Researcher: Which surface of the target does this nanobody cover?

Modeller: It covers a patch of helices and adjoining loops on a Pseudomonas protein, the microcin J25-processing protein McjB C-terminal domain-containing protein. An acidic stretch near the start of the chain lies beside a more hydrophobic stretch near its end.

Researcher: Here is the target sequence, which may be one domain of that protein: MNRDELMNLFDPMQEAELECDGFSRVVASVLIEKGLKPTLMAGTLTIRDRSVQPHFWVTFDGWTIDYQVRRWLGNEPWIPHGVFHQSDTEAVYAGTEVAAYVIPTGIRTLMLMSTKDLISQSQG

And here is the starting nanobody: EVQLVESGGGLVQPGRSLTLSCAASGFSVSTARSGWYRQAPGKQRELVAAINRESPHYADSVKGRFTISRDNAKNSIYLQMNSLRPEDTALYYCAAIPRGTDDVYWGQGTQVTVSS

Predicted starting complex, target first:
Amino acid sequence: MNRDELMNLFDPMQEAELECDGFSRVVASVLIEKGLKPTLMAGTLTIRDRSVQPHFWVTFDGWTIDYQVRRWLGNEPWIPHGVFHQSDTEAVYAGTEVAAYVIPTGIRTLMLMSTKDLISQSQG
Amino acid sequence: EVQLVESGGGLVQPGRSLTLSCAASGFSVSTARSGWYRQAPGKQRELVAAINRESPHYADSVKGRFTISRDNAKNSIYLQMNSLRPEDTALYYCAAIPRGTDDVYWGQGTQVTVSS
Repeated sequence: MNRDELMNLFDPMQEAELECDGFSRVVASVLIEKGLKPTLMAGTLTIRDRSVQPHFWVTFDGWTIDYQVRRWLGNEPWIPHGVFHQSDTEAVYAGTEVAAYVIPTGIRTLMLMSTKDLISQSQG
Repeated sequence: EVQLVESGGGLVQPGRSLTLSCAASGFSVSTARSGWYRQAPGKQRELVAAINRESPHYADSVKGRFTISRDNAKNSIYLQMNSLRPEDTALYYCAAIPRGTDDVYWGQGTQVTVSS
């Protein structure tokens, strides 16, 4: 999948009231359901003099998927958001892989209630 | 300790109404995402209705017949079930995701049986 396809899947999720581990678990679950092999990561995110721990993100096919950076570290233009290459940013991710699995649809719906129906958008 | 306790299930005739209640403790329902699920024998658990701070959501099979609501003073969530049908027969579960977590908590379930 390319960057635009990943953004189409996950941009709608940013309206959900998820914590960073919940967001990243749903991202990983959606990609696994599509037969893909994402990596769910947990660790520390550092940008300049700001950091957050624990923090969760997903890597897939060279992409970093992290819609929760600005929740914790600010909204300046140099703070990345969404789908990006880590090397194009000032972000330093340090962590380890954690287990990921498919979240049952009914539970995922409850997790995403404050956003539009992402199930219909996952058809892309 | 988070707890959810359902009540109000029972045996009712088709076309009648029933109200399910879910008493919550250990978190506030006013800021949680909450829902009702059901599981019929031999089927997977399915979402029936859900509510967050602002709006409810319903499964297509229950729209117009079921209403989810909450009472913040009693820290409780309700499911009003009208025009009950035999296919609504199931074990009904309350579920919630408290604010500040992504963990789903479940009640023990309350049986609803719709039969002549």

How do they meet?

Modeller: All structures and outcomes here are computed predictions, with no binding measurements behind them. Numbering runs sequentially along each chain, without an antibody scheme. The binder's R33 in CDR1 and I97 in CDR3 rest against target L110 and M111, while CDR2 covers target M113. Binder D102 meets the acidic stretch, and framework residues lie along target G106, I107 and T109. Each design is compared with the reference, the best so far, which is initially this nanobody.

Researcher: What does N52Y do?

Modeller: It is predicted to be beneficial and becomes the reference. In CDR2, asparagine contacts only target M113. Tyrosine keeps that contact, reaches target S114 and hydrogen-bonds to target E17, while binder R33 gains a hydrogen bond to the target backbone at M113. The ring probably helps by covering more surface and carrying a hydroxyl out to the glutamate.

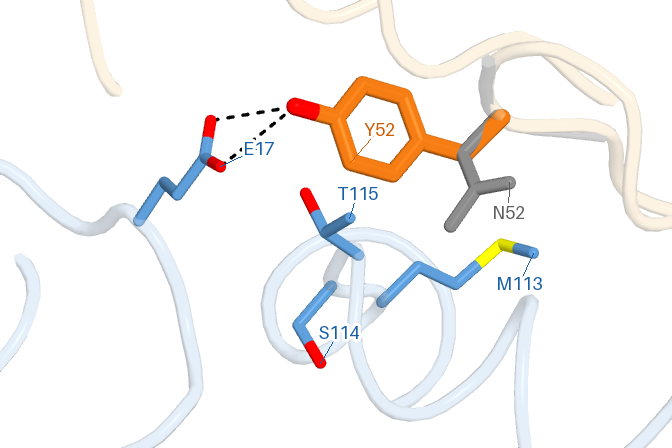
N52Y near target E17, M113 and S114, with the old side chain overlaid in gray, the new one in orange and target residues in blue. Only one of the repeated predictions is pictured each time, with dashes for its possible hydrogen bonds; the discussion ignores those that don't recur across predictions.

Researcher: How about S34V/I97V/D102H?

Modeller: This design is predicted to be strongly deleterious. In the reference, S34 grazes target L110, I97 sits against target L110 and M111, and D102 hydrogen-bonds to the target backbone at E19 and G22. The variant cannot be placed reliably, so its contacts are unknown, and no single substitution can be blamed.

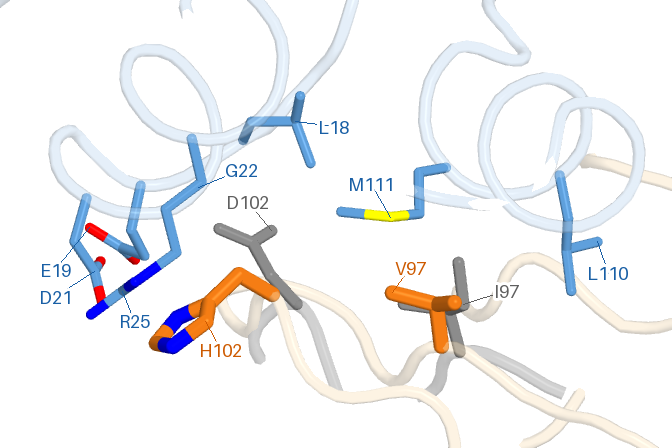
D102H and I97V with target E19, G22, L110 and M111.

Researcher: And R53I, in CDR2?

Modeller: The prediction is neutral, so the reference stays. Arginine only brushes target T115, and isoleucine makes no lasting contact, which suggests there is little to lose here.

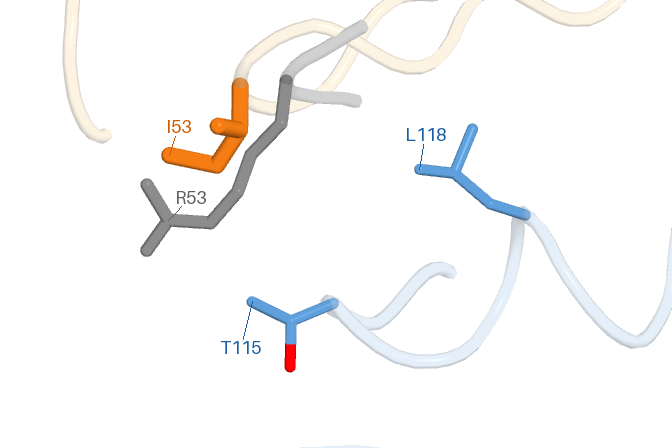
R53I near target T115 and L118.

Researcher: What happens with R33E/S55K/D102N?

Modeller: Together they are predicted to be strongly deleterious, leaving no dependable model of the complex. R33 ordinarily lies across target L110, M111 and M113, S55 touches target L118, and D102 bonds to the target backbone. Glutamate at 33 cannot donate arginine's hydrogen bond and brings negative charge near target E17, though the other substitutions may also contribute.

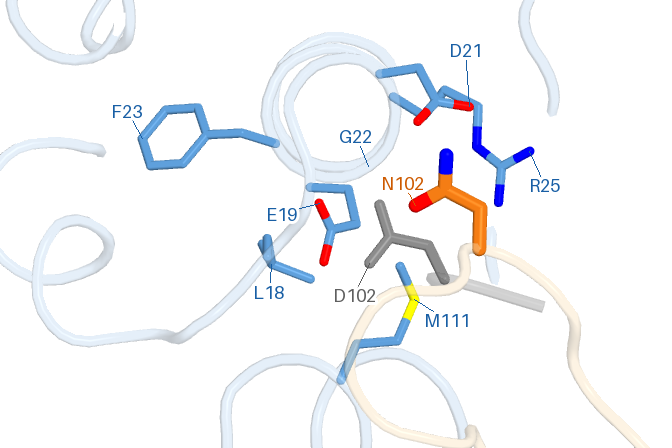
D102N overlaid on the reference pose, near target E19, D21 and G22.

Researcher: What about R33H alone?

Modeller: It is predicted to be strongly deleterious. Arginine stretches over target L110, M111 and M113 to reach the backbone, whereas with histidine the binder has no convincing placement. A short, rigid and mostly uncharged ring probably cannot stand in for a flexible chain with a positive tip.

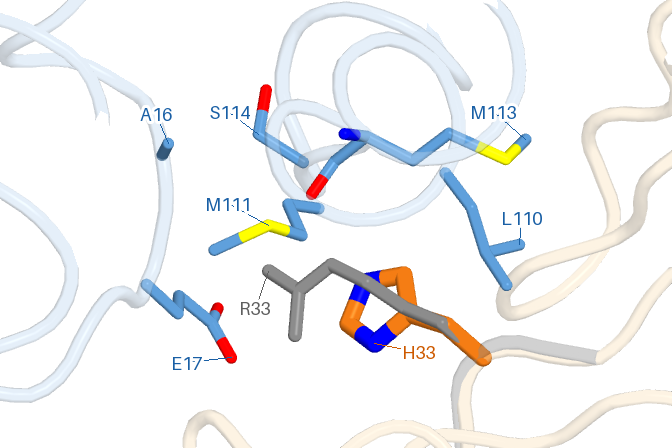
R33H overlaid on the reference pose, near target E17, L110, M111 and M113.

Researcher: How does G35E/R53I/S55G fare?

Modeller: The predicted effect is strongly deleterious, and the new contacts cannot be read. G35 in CDR1 lies just within reach of target L110, so glutamate might crowd a charge against that hydrophobic residue. S55G removes a side chain that meets target L118. Since R53I alone is neutral, suspicion falls on the other two, without separating them.

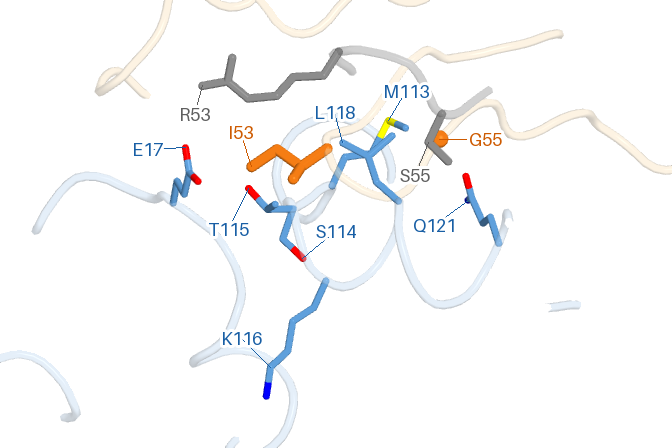
S55G and R53I overlaid on the reference pose, near target S114, T115 and L118.

Researcher: And H57S/D102R/V104W?

Modeller: That combination is also predicted to be strongly deleterious, with no trustworthy arrangement of the chains. It shortens H57, which rests on target T109, reverses the charge of D102 beside the target backbone, and enlarges V104 against target I107. Lost contacts or crowding could each be responsible.

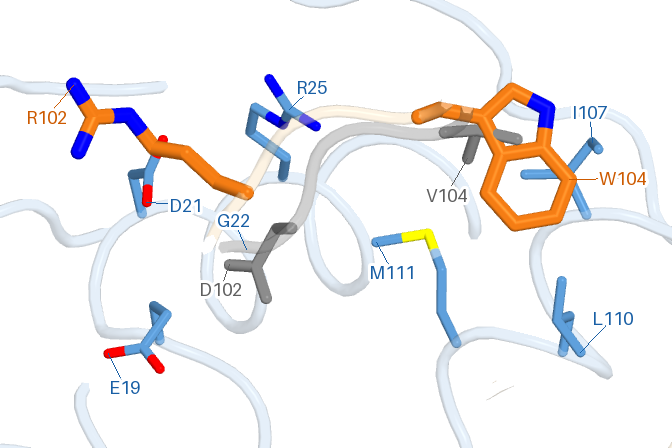
D102R and V104W overlaid on the reference pose, near target D21, R25 and I107.

Researcher: What does I97L change?

Modeller: It is predicted to be neutral and is not kept. Isoleucine touches target L110 and M111, while leucine holds only M111. A hydrophobic side chain of the same size apparently fills the space about as well.

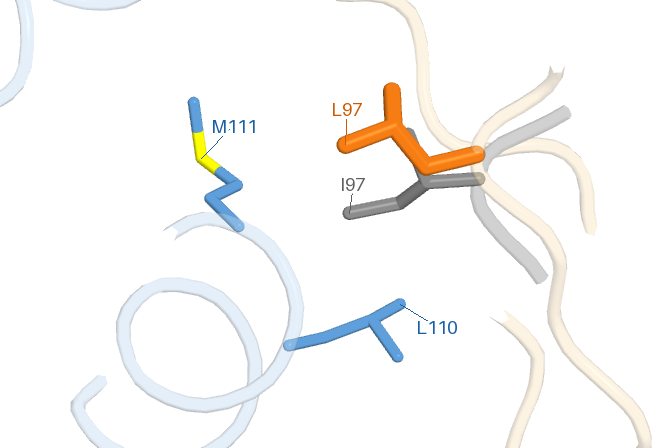
I97L beside target L110 and M111.

Researcher: What about P56L, in CDR2?

Modeller: This substitution is predicted to be beneficial, and it joins N52Y in the reference. Proline skims target Q121 and leucine skims target M113, which explains little. However, neighbouring binder S55 gains a hydrogen bond to the backbone of target S114, so removing proline's constraint may let the loop settle more favorably.

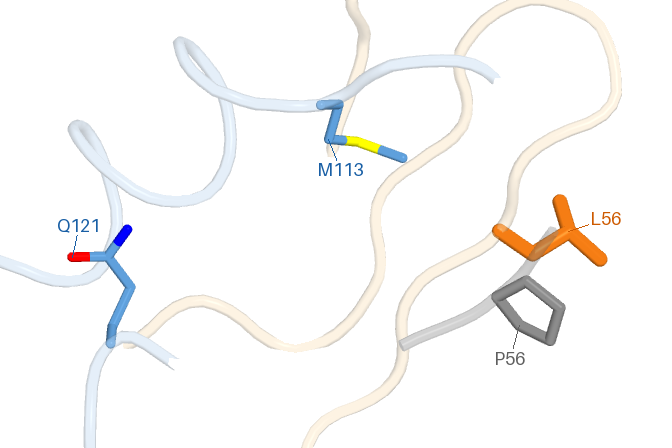
P56L with target M113 and Q121.

Researcher: How does D102K compare?

Modeller: It is predicted to be deleterious. Aspartate sits close to the like charge of target D21, and lysine forms a salt bridge with that residue. But lysine gives up the hydrogen bonds to the target backbone at E19 and G22, and approaches the positive target R25. Those backbone bonds seem to be worth more than the obvious charge pairing.

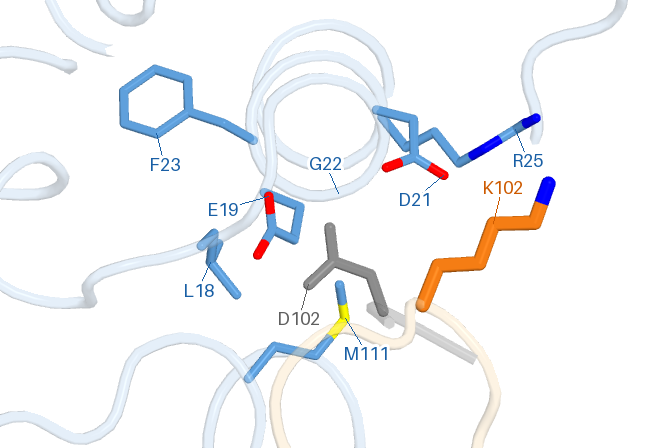
D102K among target E19, D21, G22 and R25.

Researcher: What comes of R33N/S34Y/A50N?

Modeller: A strongly deleterious result is predicted, with the binder's position left uncertain. Asparagine at 33 probably falls short of the target backbone at M111 and M113, where arginine bonds. The design also adds bulk at S34, near target L110, and polarity at A50, against target M113. Their shares of the damage are unknown.

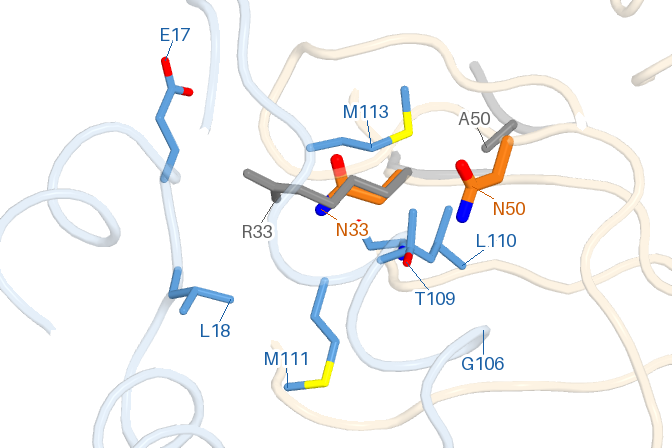
R33N and A50N overlaid on the reference pose, near target L110, M111 and M113.

Researcher: And S34L?

Modeller: It is predicted to be neutral, so serine stays. Either residue makes only glancing contact with target L110. Binder R33 picks up a hydrogen bond to that residue's backbone, without any clear overall gain.

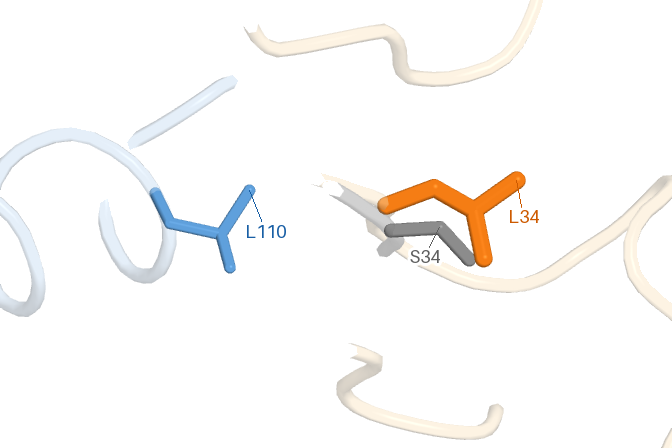
S34L beside target L110.

Researcher: What is the effect of R33W?

Modeller: Tryptophan is predicted to be strongly deleterious. Arginine contacts target E17, L110 and M111 while bonding to the backbone, and no reliable complex emerges with its replacement. As with histidine, a ring seems unable to supply the same mix of flexibility and charge, even with more hydrophobic surface.

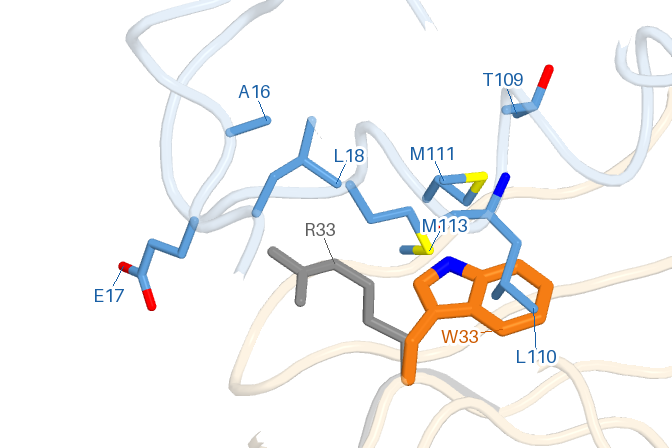
R33W overlaid on the reference pose, near target E17, L110, M111 and M113.

Researcher: How about E54N?

Modeller: Neutral is the prediction, and the reference is unchanged. This CDR2 glutamate scarcely reaches target T115, and asparagine has no consistent partner, as suits a position on the rim.

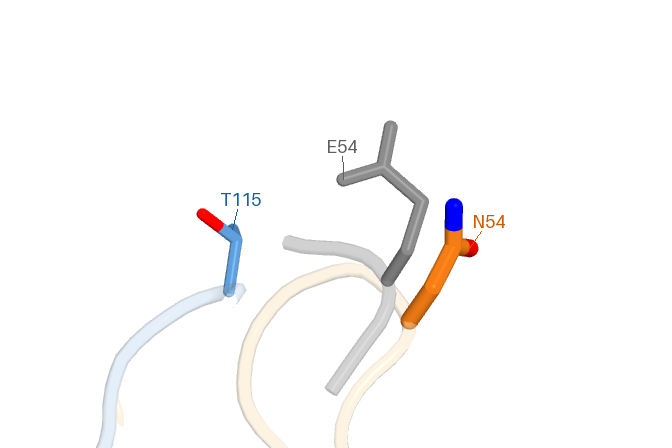
E54N near target T115.

Researcher: And H57F?

Modeller: It too is predicted to be neutral and is not carried forward. Both rings lean on target T109, so histidine's polar atoms appear dispensable for that contact.

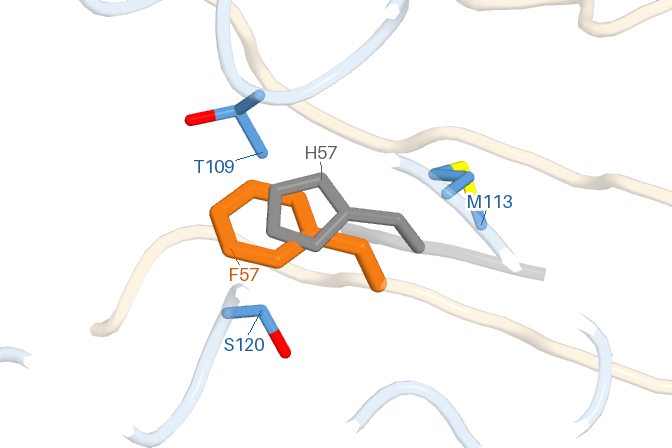
H57F with target T109, M113 and S120.

Researcher: What does I97Y do?

Modeller: The design is predicted to be deleterious. Tyrosine keeps target M111 but trades target L110 for L18. Binder Y37 also loses target L110, and binder D102 loses its packing and backbone hydrogen bond at target E19. New contacts from R33 to target A16 and from D102 to target D21 apparently fail to compensate. The larger ring may be displacing its neighbours.

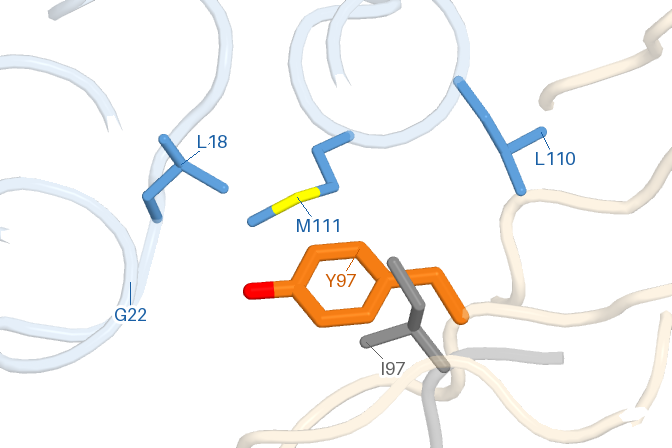
I97Y among target L18, G22, L110 and M111.

Researcher: What about S28D/R33K/H57K?

Modeller: The set is predicted to be beneficial, and all three enter the reference. Like arginine, K33 lies over target L110 and M111, and its backbone hydrogen bonds go to target A16 and M111 instead of M111 and M113. K57 retains target T109, and both lysines pack against target M113. Position 28 has no stable contact before or after, and binder L47 loses target G106. Flexible, positive side chains plausibly suit a hydrophobic patch with acidic neighbours, but no one substitution can take the credit.

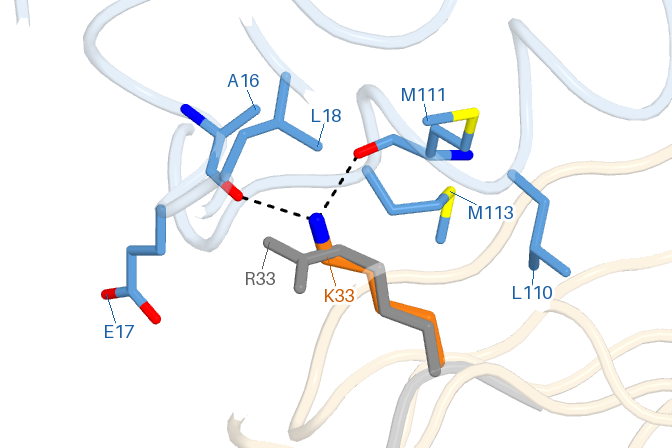
R33K with target A16, E17, L110, M111 and M113.

Researcher: How does I97V fare by itself?

Modeller: It is predicted to be deleterious. Valine still touches target L110 but no longer reaches M111, and binder V104 loses target I107. Taken with leucine and tyrosine, this suggests a narrow size preference.

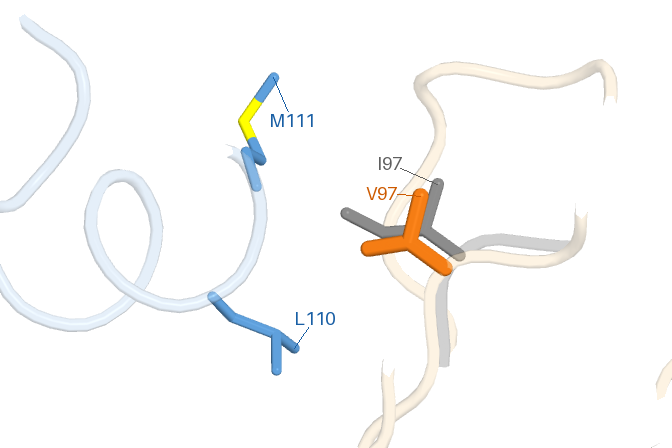
I97V beside target L110 and M111.

Researcher: And A50L/I97W/G100Y?

Modeller: These are predicted to be strongly deleterious, with no credible placement of the binder. All three add bulk: at A50 against target M113, at I97 against target L110 and M111, and at G100 on the fringe of target E19. Crowding is a reasonable guess, though its source is unresolved.

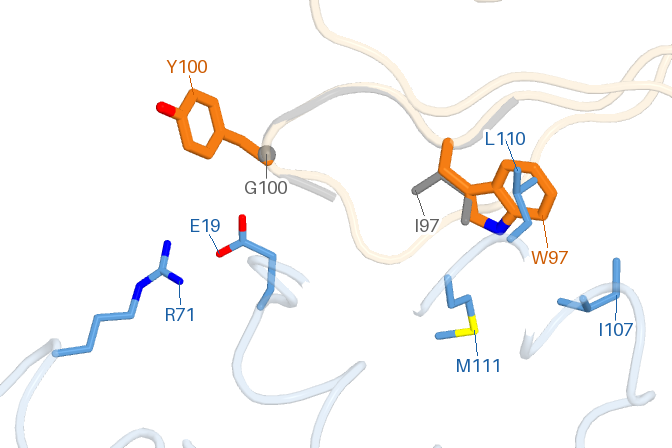
I97W and G100Y overlaid on the reference pose, near target E19, L110 and M111.

Researcher: Which design is best overall?

Modeller: The one carrying S28D/R33K/N52Y/P56L/H57K. It is predicted to be far better than the start, with moderate confidence in its modelled interface. Its sequence is: EVQLVESGGGLVQPGRSLTLSCAASGFDVSTAKSGWYRQAPGKQRELVAAIYRESLKYADSVKGRFTISRDNAKNSIYLQMNSLRPEDTALYYCAAIPRGTDDVYWGQGTQVTVSS

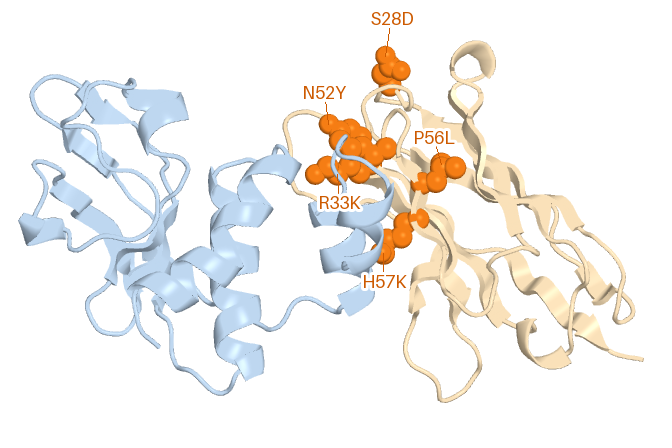
The final complex, with the target pale blue, the binder pale orange and side chains that differ from the start as orange spheres.

Researcher: So what does this target want from a binder?

Modeller: The predictions favor close coverage of target L110, M111 and M113, secured by hydrogen bonds to the target backbone. On the binder, that means lysine or arginine at 33, isoleucine or leucine at 97, and aspartate at 102 despite the nearby like charge. In CDR2 they favor tyrosine at 52 to reach target E17, and leucine over proline at 56. Binder Y37, L47, V104 and W106 line the target helix from G106 to T109, though none is varied alone.

Binder positions 34, 53, 54 and 57 tolerate the single substitutions examined. The predictions argue against rings at 33, a smaller or much larger residue at 97, and positive charge at 102. Keeping 35 and 50 small looks prudent, although that rests only on combined substitutions.